# Side-chain requirements at a nanobody interface with a DUF424 protein

## The starting design

The starting design was a 120-residue nanobody that found no well-defined position on its target, a DUF424 domain-containing protein from Methanomassiliicoccales. All structures and outcomes described here were computed, and none was measured in an assay.

Target sequence: MSDIRVKVHRRGGDVLIAACDSDLVGRKLMEGELRLEVSDEFYGGDRGNEEMLLNRLAMATMANLVGVNVCRIAAEHDFIDRECVMTIEGVPHAQMVRY

Starting nanobody: EVQLVESGGGVVQPGGSLRLSCAASGFTSMGFQMYWYRQAAGIERELIAFINLNGRAHFVDSVKGRFTISRDNSENTMYLQMNSLRAEDTGLYYCAKLDYYGSDGFEVIWGQGTLVTVSS

The two are predicted to dock like this:
């Protein structure tokens, strides 16, 4: 069971998918100069699973991904390069931009 | 305020080289991926390259092998080294970075652009 949150953000011709592992919503991650707030406003969308995440990513122009599960799923399906995944307090974070 | 400022554009002959810079200011902790786009006359902007905080980079096929990208995190500056320039590389070059947590949940922050002209 993948327990993830997925929110769609639209602006002009861009579609950004904000997705995170559900248990991260509300966390503020800080490490050195890196800061990431996993806010409910930005990440607190529909509760979902791997299939929903993949369907959303296929339609997206951009994505923000936070968490072990969402980053793994995205990397396994070539939406992101596994080597470009960063960590903040041990939590994986990646961005996708479709070109 | 958050700003991106490109520099280094100019006129160069085919086969020549240019080095572009993108200086970021007002960003204190959003040091994730930074992007280079270009726009030729009459065409929509196209992504050409990006680099993450740890220096890992990606390029579209049309510039792969000719362009390199690097960043200096202590100066909050990204660079694009362009070699073997061709006429089709002519255009405005923009750096970009995403900003989240706006009224729509995200916004792309753009620089003003720096003009690259490849002409004989």
């Amino acid at each position: 069971m993948s327990d993830i949150r997925v929110k769609v953000h639209r602006r002009g011709g861009d579609v950004l998918i904000a997705a995170c592992d559900s248990d991260l919503v509300g966390r503020k991650l800080m490490e050195g100069e890196l800061r990431l707030e996993v806010s409910d406003e930005f990440y607190g969308g529909d509760r979902g699973n791997e299939e929903m995440l993949l369907n959303r990513l296929a339609m997206a122009t951009m994505a923000n991904l936070v968490g072990v599960n969402v980053c793994r799923i995205a990397a396994e399906h070539d939406f992101i390069d596994r080597e470009c995944v960063m960590t903040i307090e041990g939590v994986p974070h990646a961005q996708m931009v479709r070109y | 305020e958050v700003q991106l400022v490109e520099s280094g554009g100019g006129v160069v002959q085919p086969g020549g080289s240019l080095r572009l810079s993108c200086a970021a200011s007002g960003f204190t902790s959003m040091g994730f991926q930074m992007y280079w786009y270009r726009q030729a006359a009459g065409i929509e902007r196209e992504l050409i390259a990006f680099i993450n905080l740890n220096g890992r980079a990606h390029f579209v096929d049309s510039v792969k092998g000719r362009f390199t990208i690097s960043r200096d995190n202590s100066e909050n500056t990204m660079y694009l080294q362009m070699n073997s320039l061709r006429a089709e590389d002519t255009g405005l070059y923009y750096c970009a970075k995403l900003d989240y947590y706006g009224s729509d949940g995200f916004e792309v922050i753009w620089g003003q652009g720096t003009l690259v002209t490849v002409s004989s």

Residues were numbered sequentially along each chain, without an antibody numbering scheme. Each candidate was made from the working design, the best variant up to that point, and ranked against it.

## The three CDR loops

The mutation H58Y, in CDR2, left predicted binding about the same. A larger phenol ring replaced the imidazole, but neither version of the nanobody could be placed reliably, and His58 was retained.

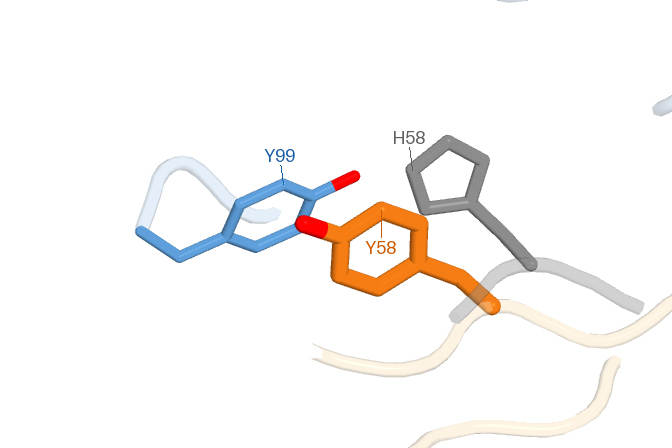
H58Y near target Tyr99, with the old side chain in gray, the new one in orange and the target residue in blue. These views use one predicted model apiece and draw its polar contacts as dashes; the discussion ignores those that don't recur across predictions.

In CDR3, Y101L scored level with the working design. The tyrosine had no assignable partner, and the aliphatic leucine made no consistent contact with the target. It was not kept.

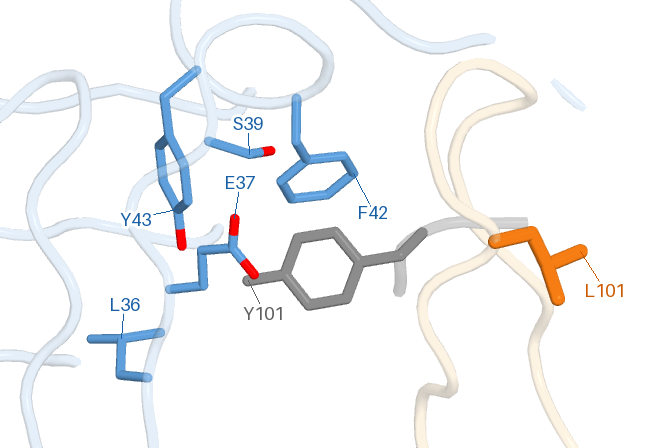
Y101L with target Leu36, Glu37, Ser39, Phe42 and Tyr43.

S29D, in CDR1, was expected neither to help nor to hurt. The binding geometry was as uncertain with a carboxylate as with the small hydroxyl group, and Ser29 stayed.

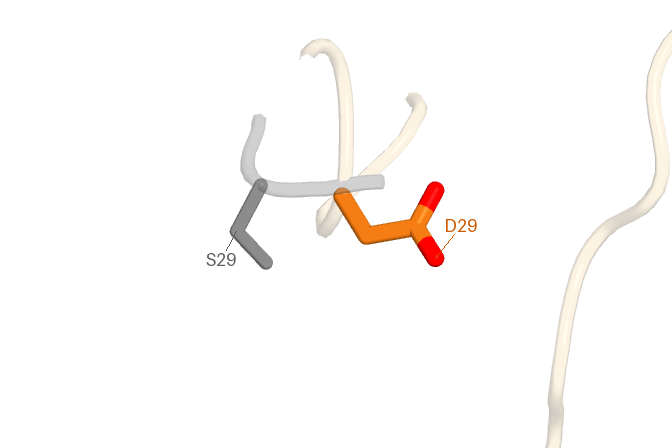
S29D, with the old binder laid onto the new pose and no target residue close enough to draw.

Pairing Q33S in CDR1 with F106D in CDR3 reduced predicted binding. One mutation shortened a polar side chain, and the other exchanged an aromatic ring for a charge. Lost hydrophobic surface may have mattered, but there was no dependable pose to support this, and the two effects could not be separated.

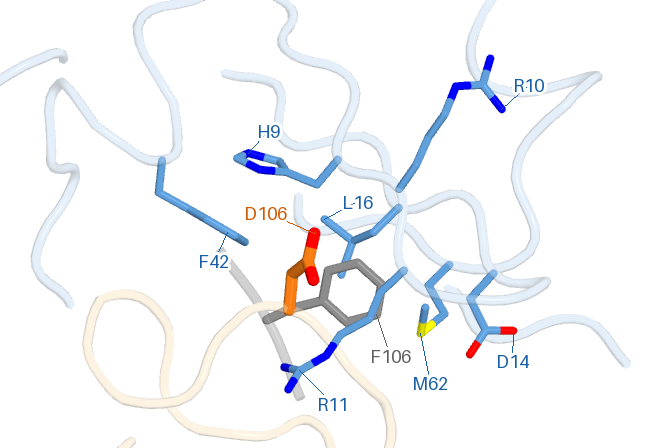
F106D among target His9, Arg10, Arg11, Asp14, Leu16, Phe42 and Met62.

A candidate carrying N52D in CDR2 and F106T scored below the working design. It added a negative charge and replaced the CDR3 ring with a small, branched, polar group. Its placement was unresolved, so no contact explained the decline.

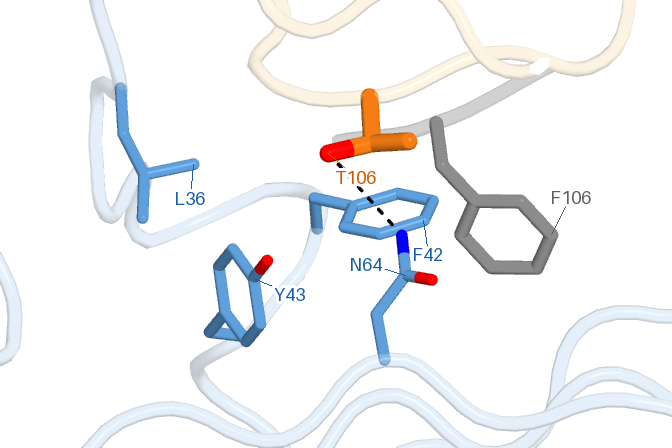
F106T near target Leu36, Phe42, Tyr43 and Asn64, with the old binder laid onto the new pose.

With Q33T in CDR1 and R56N in CDR2, predicted affinity fell. Both side chains became shorter and a positive charge disappeared, although what they had touched was unknown. None of these three pairs was carried forward.

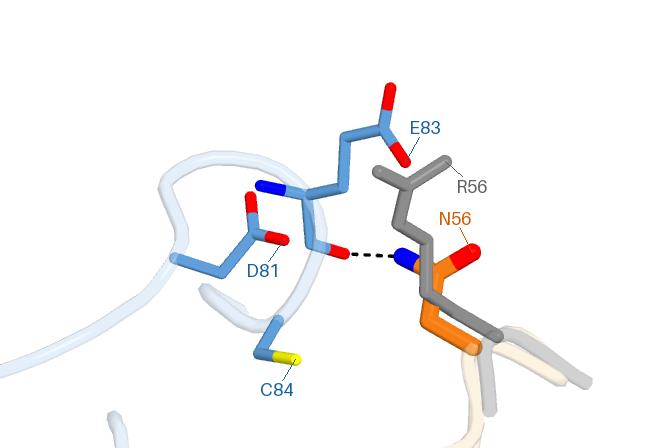
R56N beside target Asp81, Glu83 and Cys84.

## Position 32 and the surrounding loops

F32Y in CDR1, combined with N52D, was expected to give a weaker binder and was set aside. It added a ring hydroxyl and turned an amide into an acid, without settling the pose. Both candidates containing Asp52 had lost ground, but each carried a second mutation that could have been responsible.

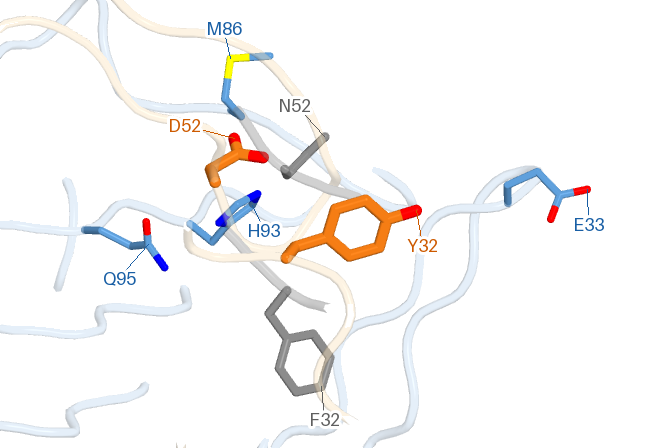
F32Y and N52D with target Glu33, Met86, His93 and Gln95, the old binder laid onto the new pose.

F32D alone left predicted binding essentially unchanged. Replacing a phenyl ring with a carboxylate is chemically drastic, but a nanobody with no stable placement may have had little to lose at this position.

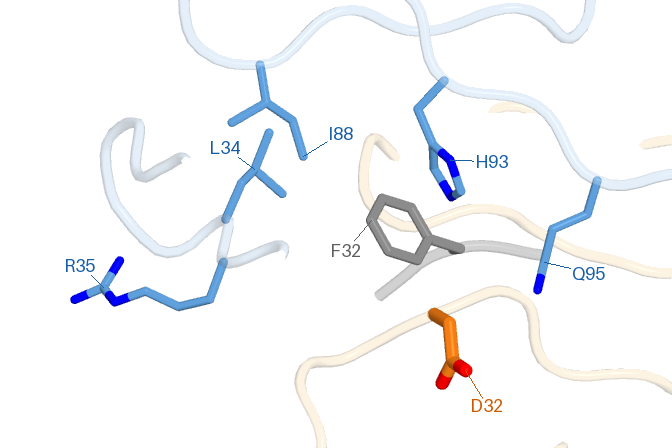
F32D near target Leu34, Arg35, Ile88, His93 and Gln95.

The combination of F32M and Y101N ranked alongside the working design. Two aromatic rings gave way to a flexible thioether in CDR1 and a small amide in CDR3, and the interface remained undefined.

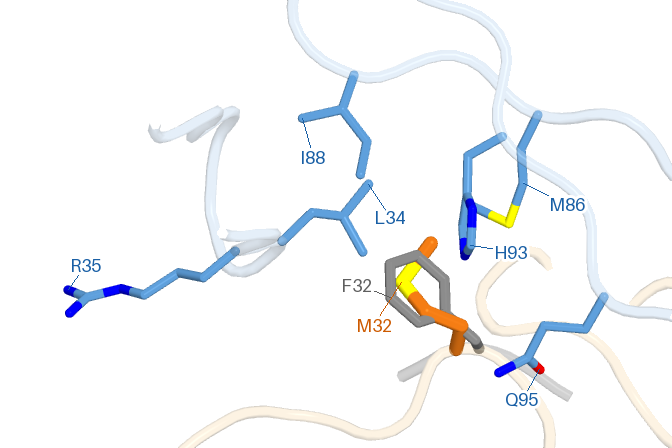
F32M with target Leu34, Arg35, Met86, Ile88, His93 and Gln95.

H58V made no appreciable difference to predicted affinity. Like tyrosine before it, a small hydrophobic residue at this CDR2 position did not fix the nanobody's orientation.

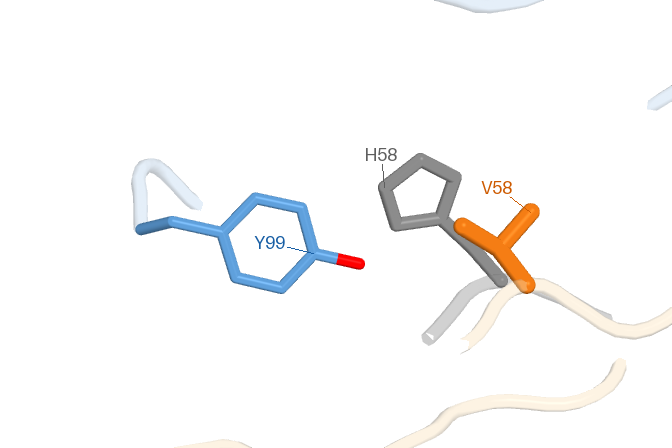
H58V beside target Tyr99.

Together, Y35R in CDR1 and R56K in CDR2 were expected to hurt. Exchanging an aromatic residue for a cation was the more radical change, since lysine preserved the charge at position 56. Without trustworthy contacts or single mutants, however, neither could be blamed.

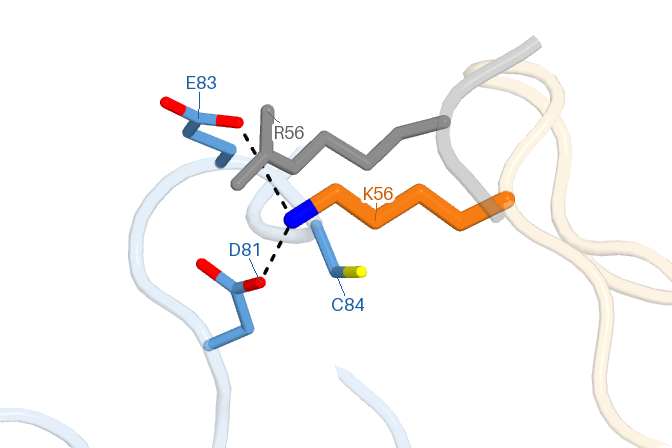
R56K near target Asp81, Glu83 and Cys84.

Predicted binding held steady with F32L. Leucine kept the position hydrophobic but found no lasting partner on the target. The working design was therefore still the starting sequence.

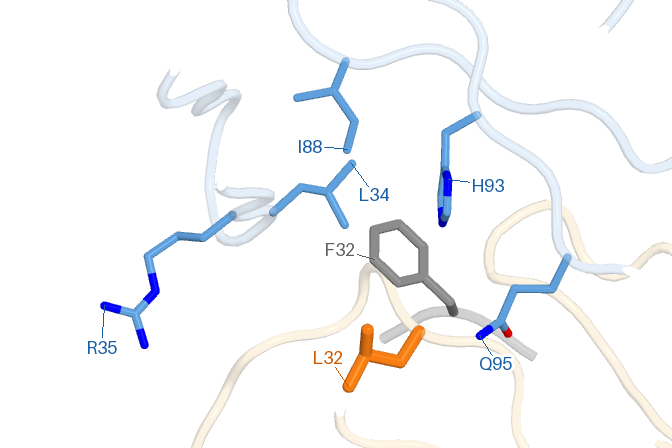
F32L with target Leu34, Arg35, Ile88, His93 and Gln95.

L53Y, in CDR2, scored far above the working design and was carried forward. Whereas the leucine version could not be placed with confidence, Tyr53 rested against target Leu34 and Met86, two hydrophobic strand residues. A broad aromatic ring suits such a patch and plausibly gave the loop an anchor.

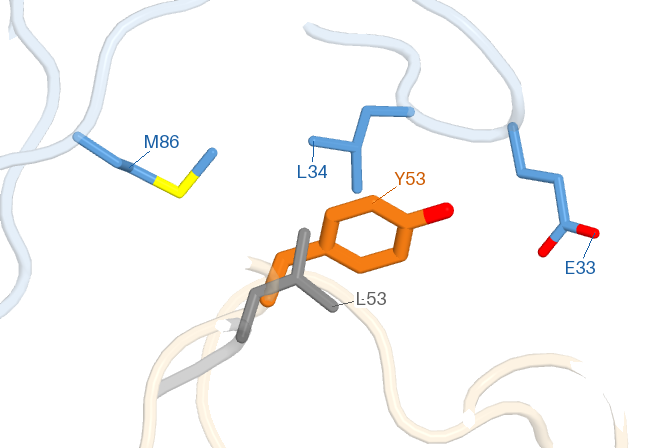
L53Y with target Glu33, Leu34 and Met86.

On that background, A57M in CDR2 with Y101E in CDR3 lowered predicted affinity and was not kept. Met57 only grazed target Cys84, as alanine had. Glu101 brushed target Arg35, where the tyrosine had lacked a consistent partner. Binder Tyr100 and Phe106 gained packing against target Leu36 and Phe42, respectively, so the contacts did not account for the loss.

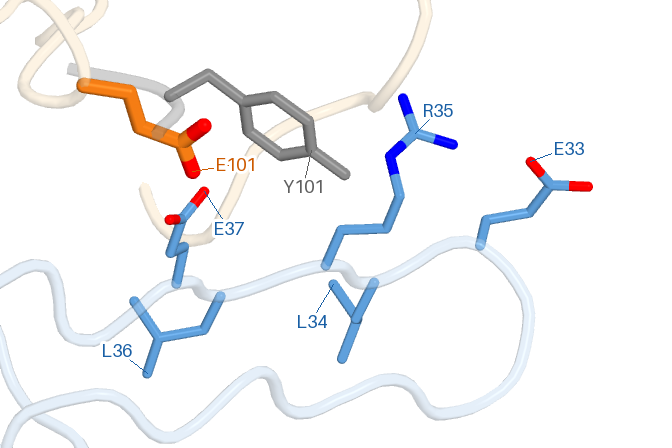
Y101E near target Glu33, Leu34, Arg35, Leu36 and Glu37.

## CDR2 and CDR3 against the target's strands and loops

The CDR2 pair N52F and H58Y was expected to be a much weaker binder and was discarded. Asn52 had hydrogen-bonded to the backbone of target Cys84, whereas Phe52 simply lay against that residue. His58 had hydrogen-bonded to target Asp81 and Tyr99. Tyr58 kept the first bond and the packing with Tyr99, lost the second bond and added contact with Cys84.

The disturbance spread further. Binder Phe50 shifted from target Cys84 to Tyr99, and binder Gln33 and Tyr35 both lost hydrogen bonds to target Gln95. Two larger rings may have crowded this region and displaced CDR1.

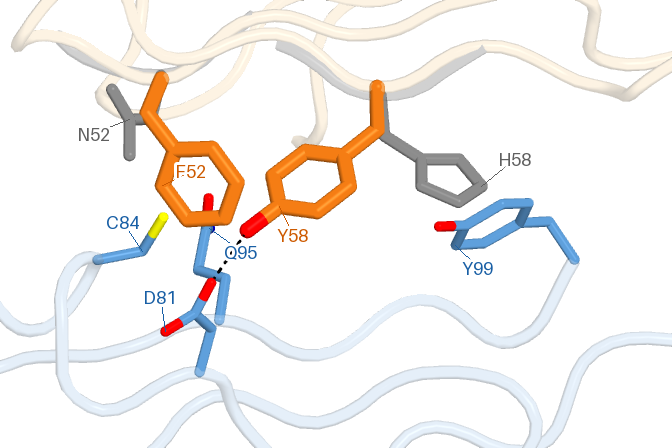
N52F and H58Y with target Asp81, Cys84, Gln95 and Tyr99, the old binder laid onto the new pose.

With Y100H in CDR3, predicted affinity rose sharply, and the mutation joined Tyr53 in the working design. Tyr100 had packed against target Phe42 and Asn64 and hydrogen-bonded to Asn64 and Gln95. His100 retained only the contact with Phe42, a helix residue, while binder Tyr35 gained packing against target Gln95. The smaller ring may have let its neighbours sit more comfortably, with that better fit outweighing the lost hydrogen bonds.

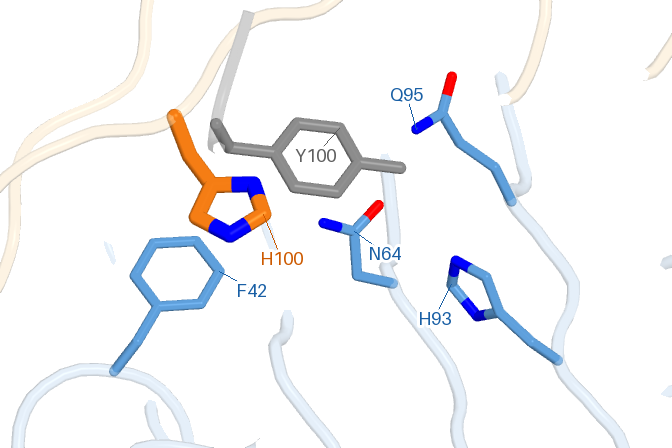
Y100H among target Phe42, Asn64, His93 and Gln95.

The reversion Y53L greatly reduced predicted binding, so tyrosine stayed. Leucine still reached target Leu34 and Met86 but could not reproduce the tyrosine's hydrogen bond to the backbone of target Glu33. Binder Tyr35 also lost its packing against target Gln95, and binder His58 its bond to target Asp81. Hydrophobic contact alone thus seemed insufficient at position 53, where a ring with a polar tip may have steadied the wider interface.

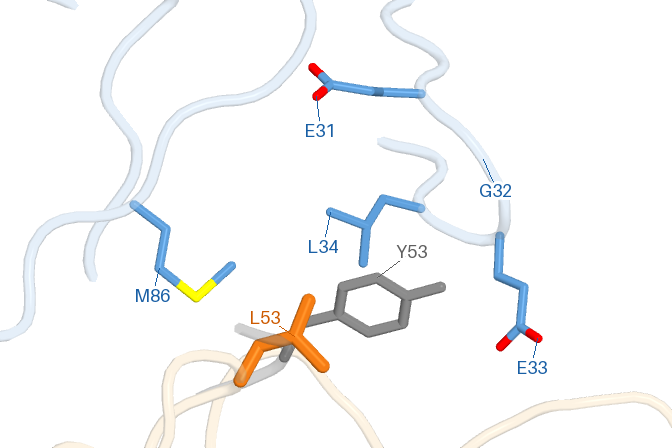
Y53L with target Glu31, Gly32, Glu33, Leu34 and Met86.

N52I with H58T improved predicted binding, and both mutations entered the working design. Ile52 packed against target Cys84 in place of the asparagine's backbone hydrogen bond. Thr58 gave up the histidine's bonds to target Asp81 and Tyr99, making only glancing contact with them and with Cys84. Binder Tyr53 gained a hydrogen bond to the backbone of target Glu31, while binder Tyr35 lost its packing against target Gln95.

The original polar contacts at positions 52 and 58 therefore appeared dispensable. The contrast with the phenylalanine and tyrosine pair suggested that compact side chains fitted better, although neither mutation could be credited alone.

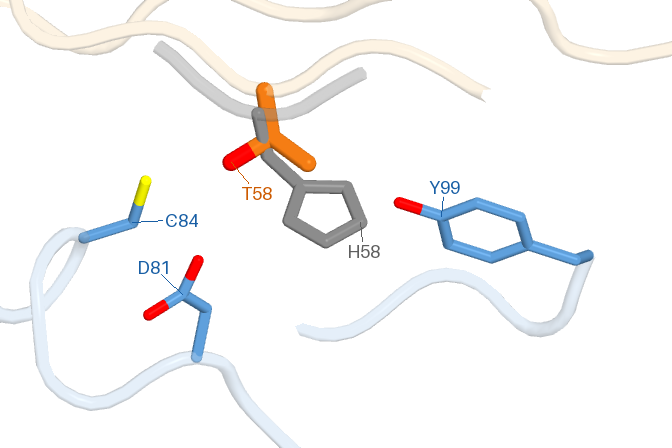
H58T beside target Asp81, Cys84 and Tyr99.

F106M, in CDR3, scored below the working design and was not adopted. Phe106 had nestled among target His9, Arg10, Arg11, Asp14, Leu16 and Met62, with its backbone hydrogen-bonded to Arg11. Methionine reached only Arg11, Asp14 and Leu16 and lost that bond. A flexible chain probably covered this strand surface less fully than a flat ring, a reading consistent with the earlier declines of the pairs containing Asp106 or Thr106.

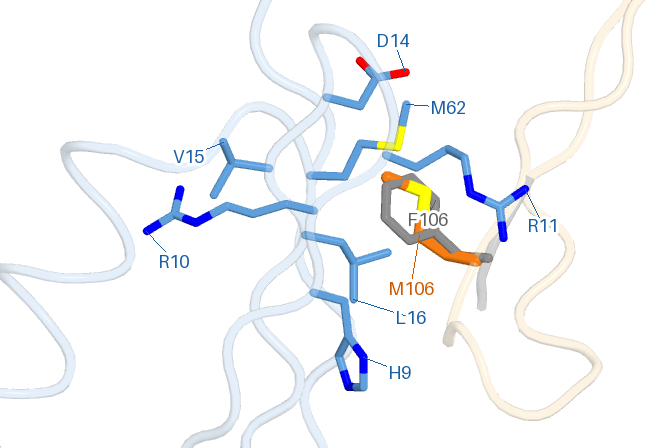
F106M among target His9, Arg10, Arg11, Asp14, Val15, Leu16 and Met62.

## The interface as a whole

The best design carried N52I, L53Y, H58T and Y100H. It scored far above the starting nanobody and had a confidently predicted interface.

Final nanobody: EVQLVESGGGVVQPGGSLRLSCAASGFTSMGFQMYWYRQAAGIERELIAFIIYNGRATFVDSVKGRFTISRDNSENTMYLQMNSLRAEDTGLYYCAKLDHYGSDGFEVIWGQGTLVTVSS

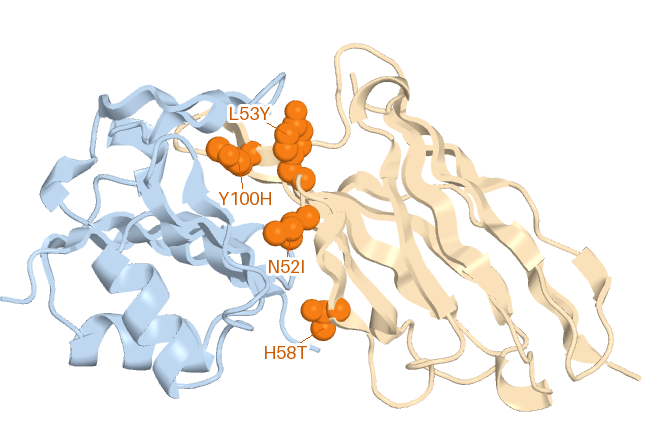
The final complex, with the target in pale blue, the binder in pale orange and the side chains that differ from the start as orange spheres.

The predictions favored a binder that covered the target's hydrophobic strand residues and secured them with hydrogen bonds, often to backbone atoms. Single mutations gave the clearest evidence at three binder positions. Position 53 called for tyrosine, which lay across target Leu34 and Met86 and bonded to the backbone of Glu31 and Glu33. Position 106 was best served by phenylalanine, spanning the patch around target Arg11, Leu16 and Met62. At position 100, against target Phe42, histidine was preferred to the larger tyrosine.

Other roles rested mainly on the modelled contacts. Target Gln95 was a hub, hydrogen-bonded by binder Gln33 and Tyr35 and flanked by binder Phe32 and Leu98. Binder Phe50 and Ile52 covered target Cys84, binder Arg56 bonded to the backbone of target Glu83, and the framework residues Leu47 and Val60 met target Tyr99. The neutral mutations at binder position 32 were made before the pose was defined, so they said little about its tolerance in this interface.

The predictions favored compact isoleucine and threonine, as a pair, at binder positions 52 and 58. They argued against two bulky aromatics there, against leucine at position 53 and against removing the ring at position 106. They also cautioned against preserving every hydrogen bond, since some were given up as predicted affinity rose.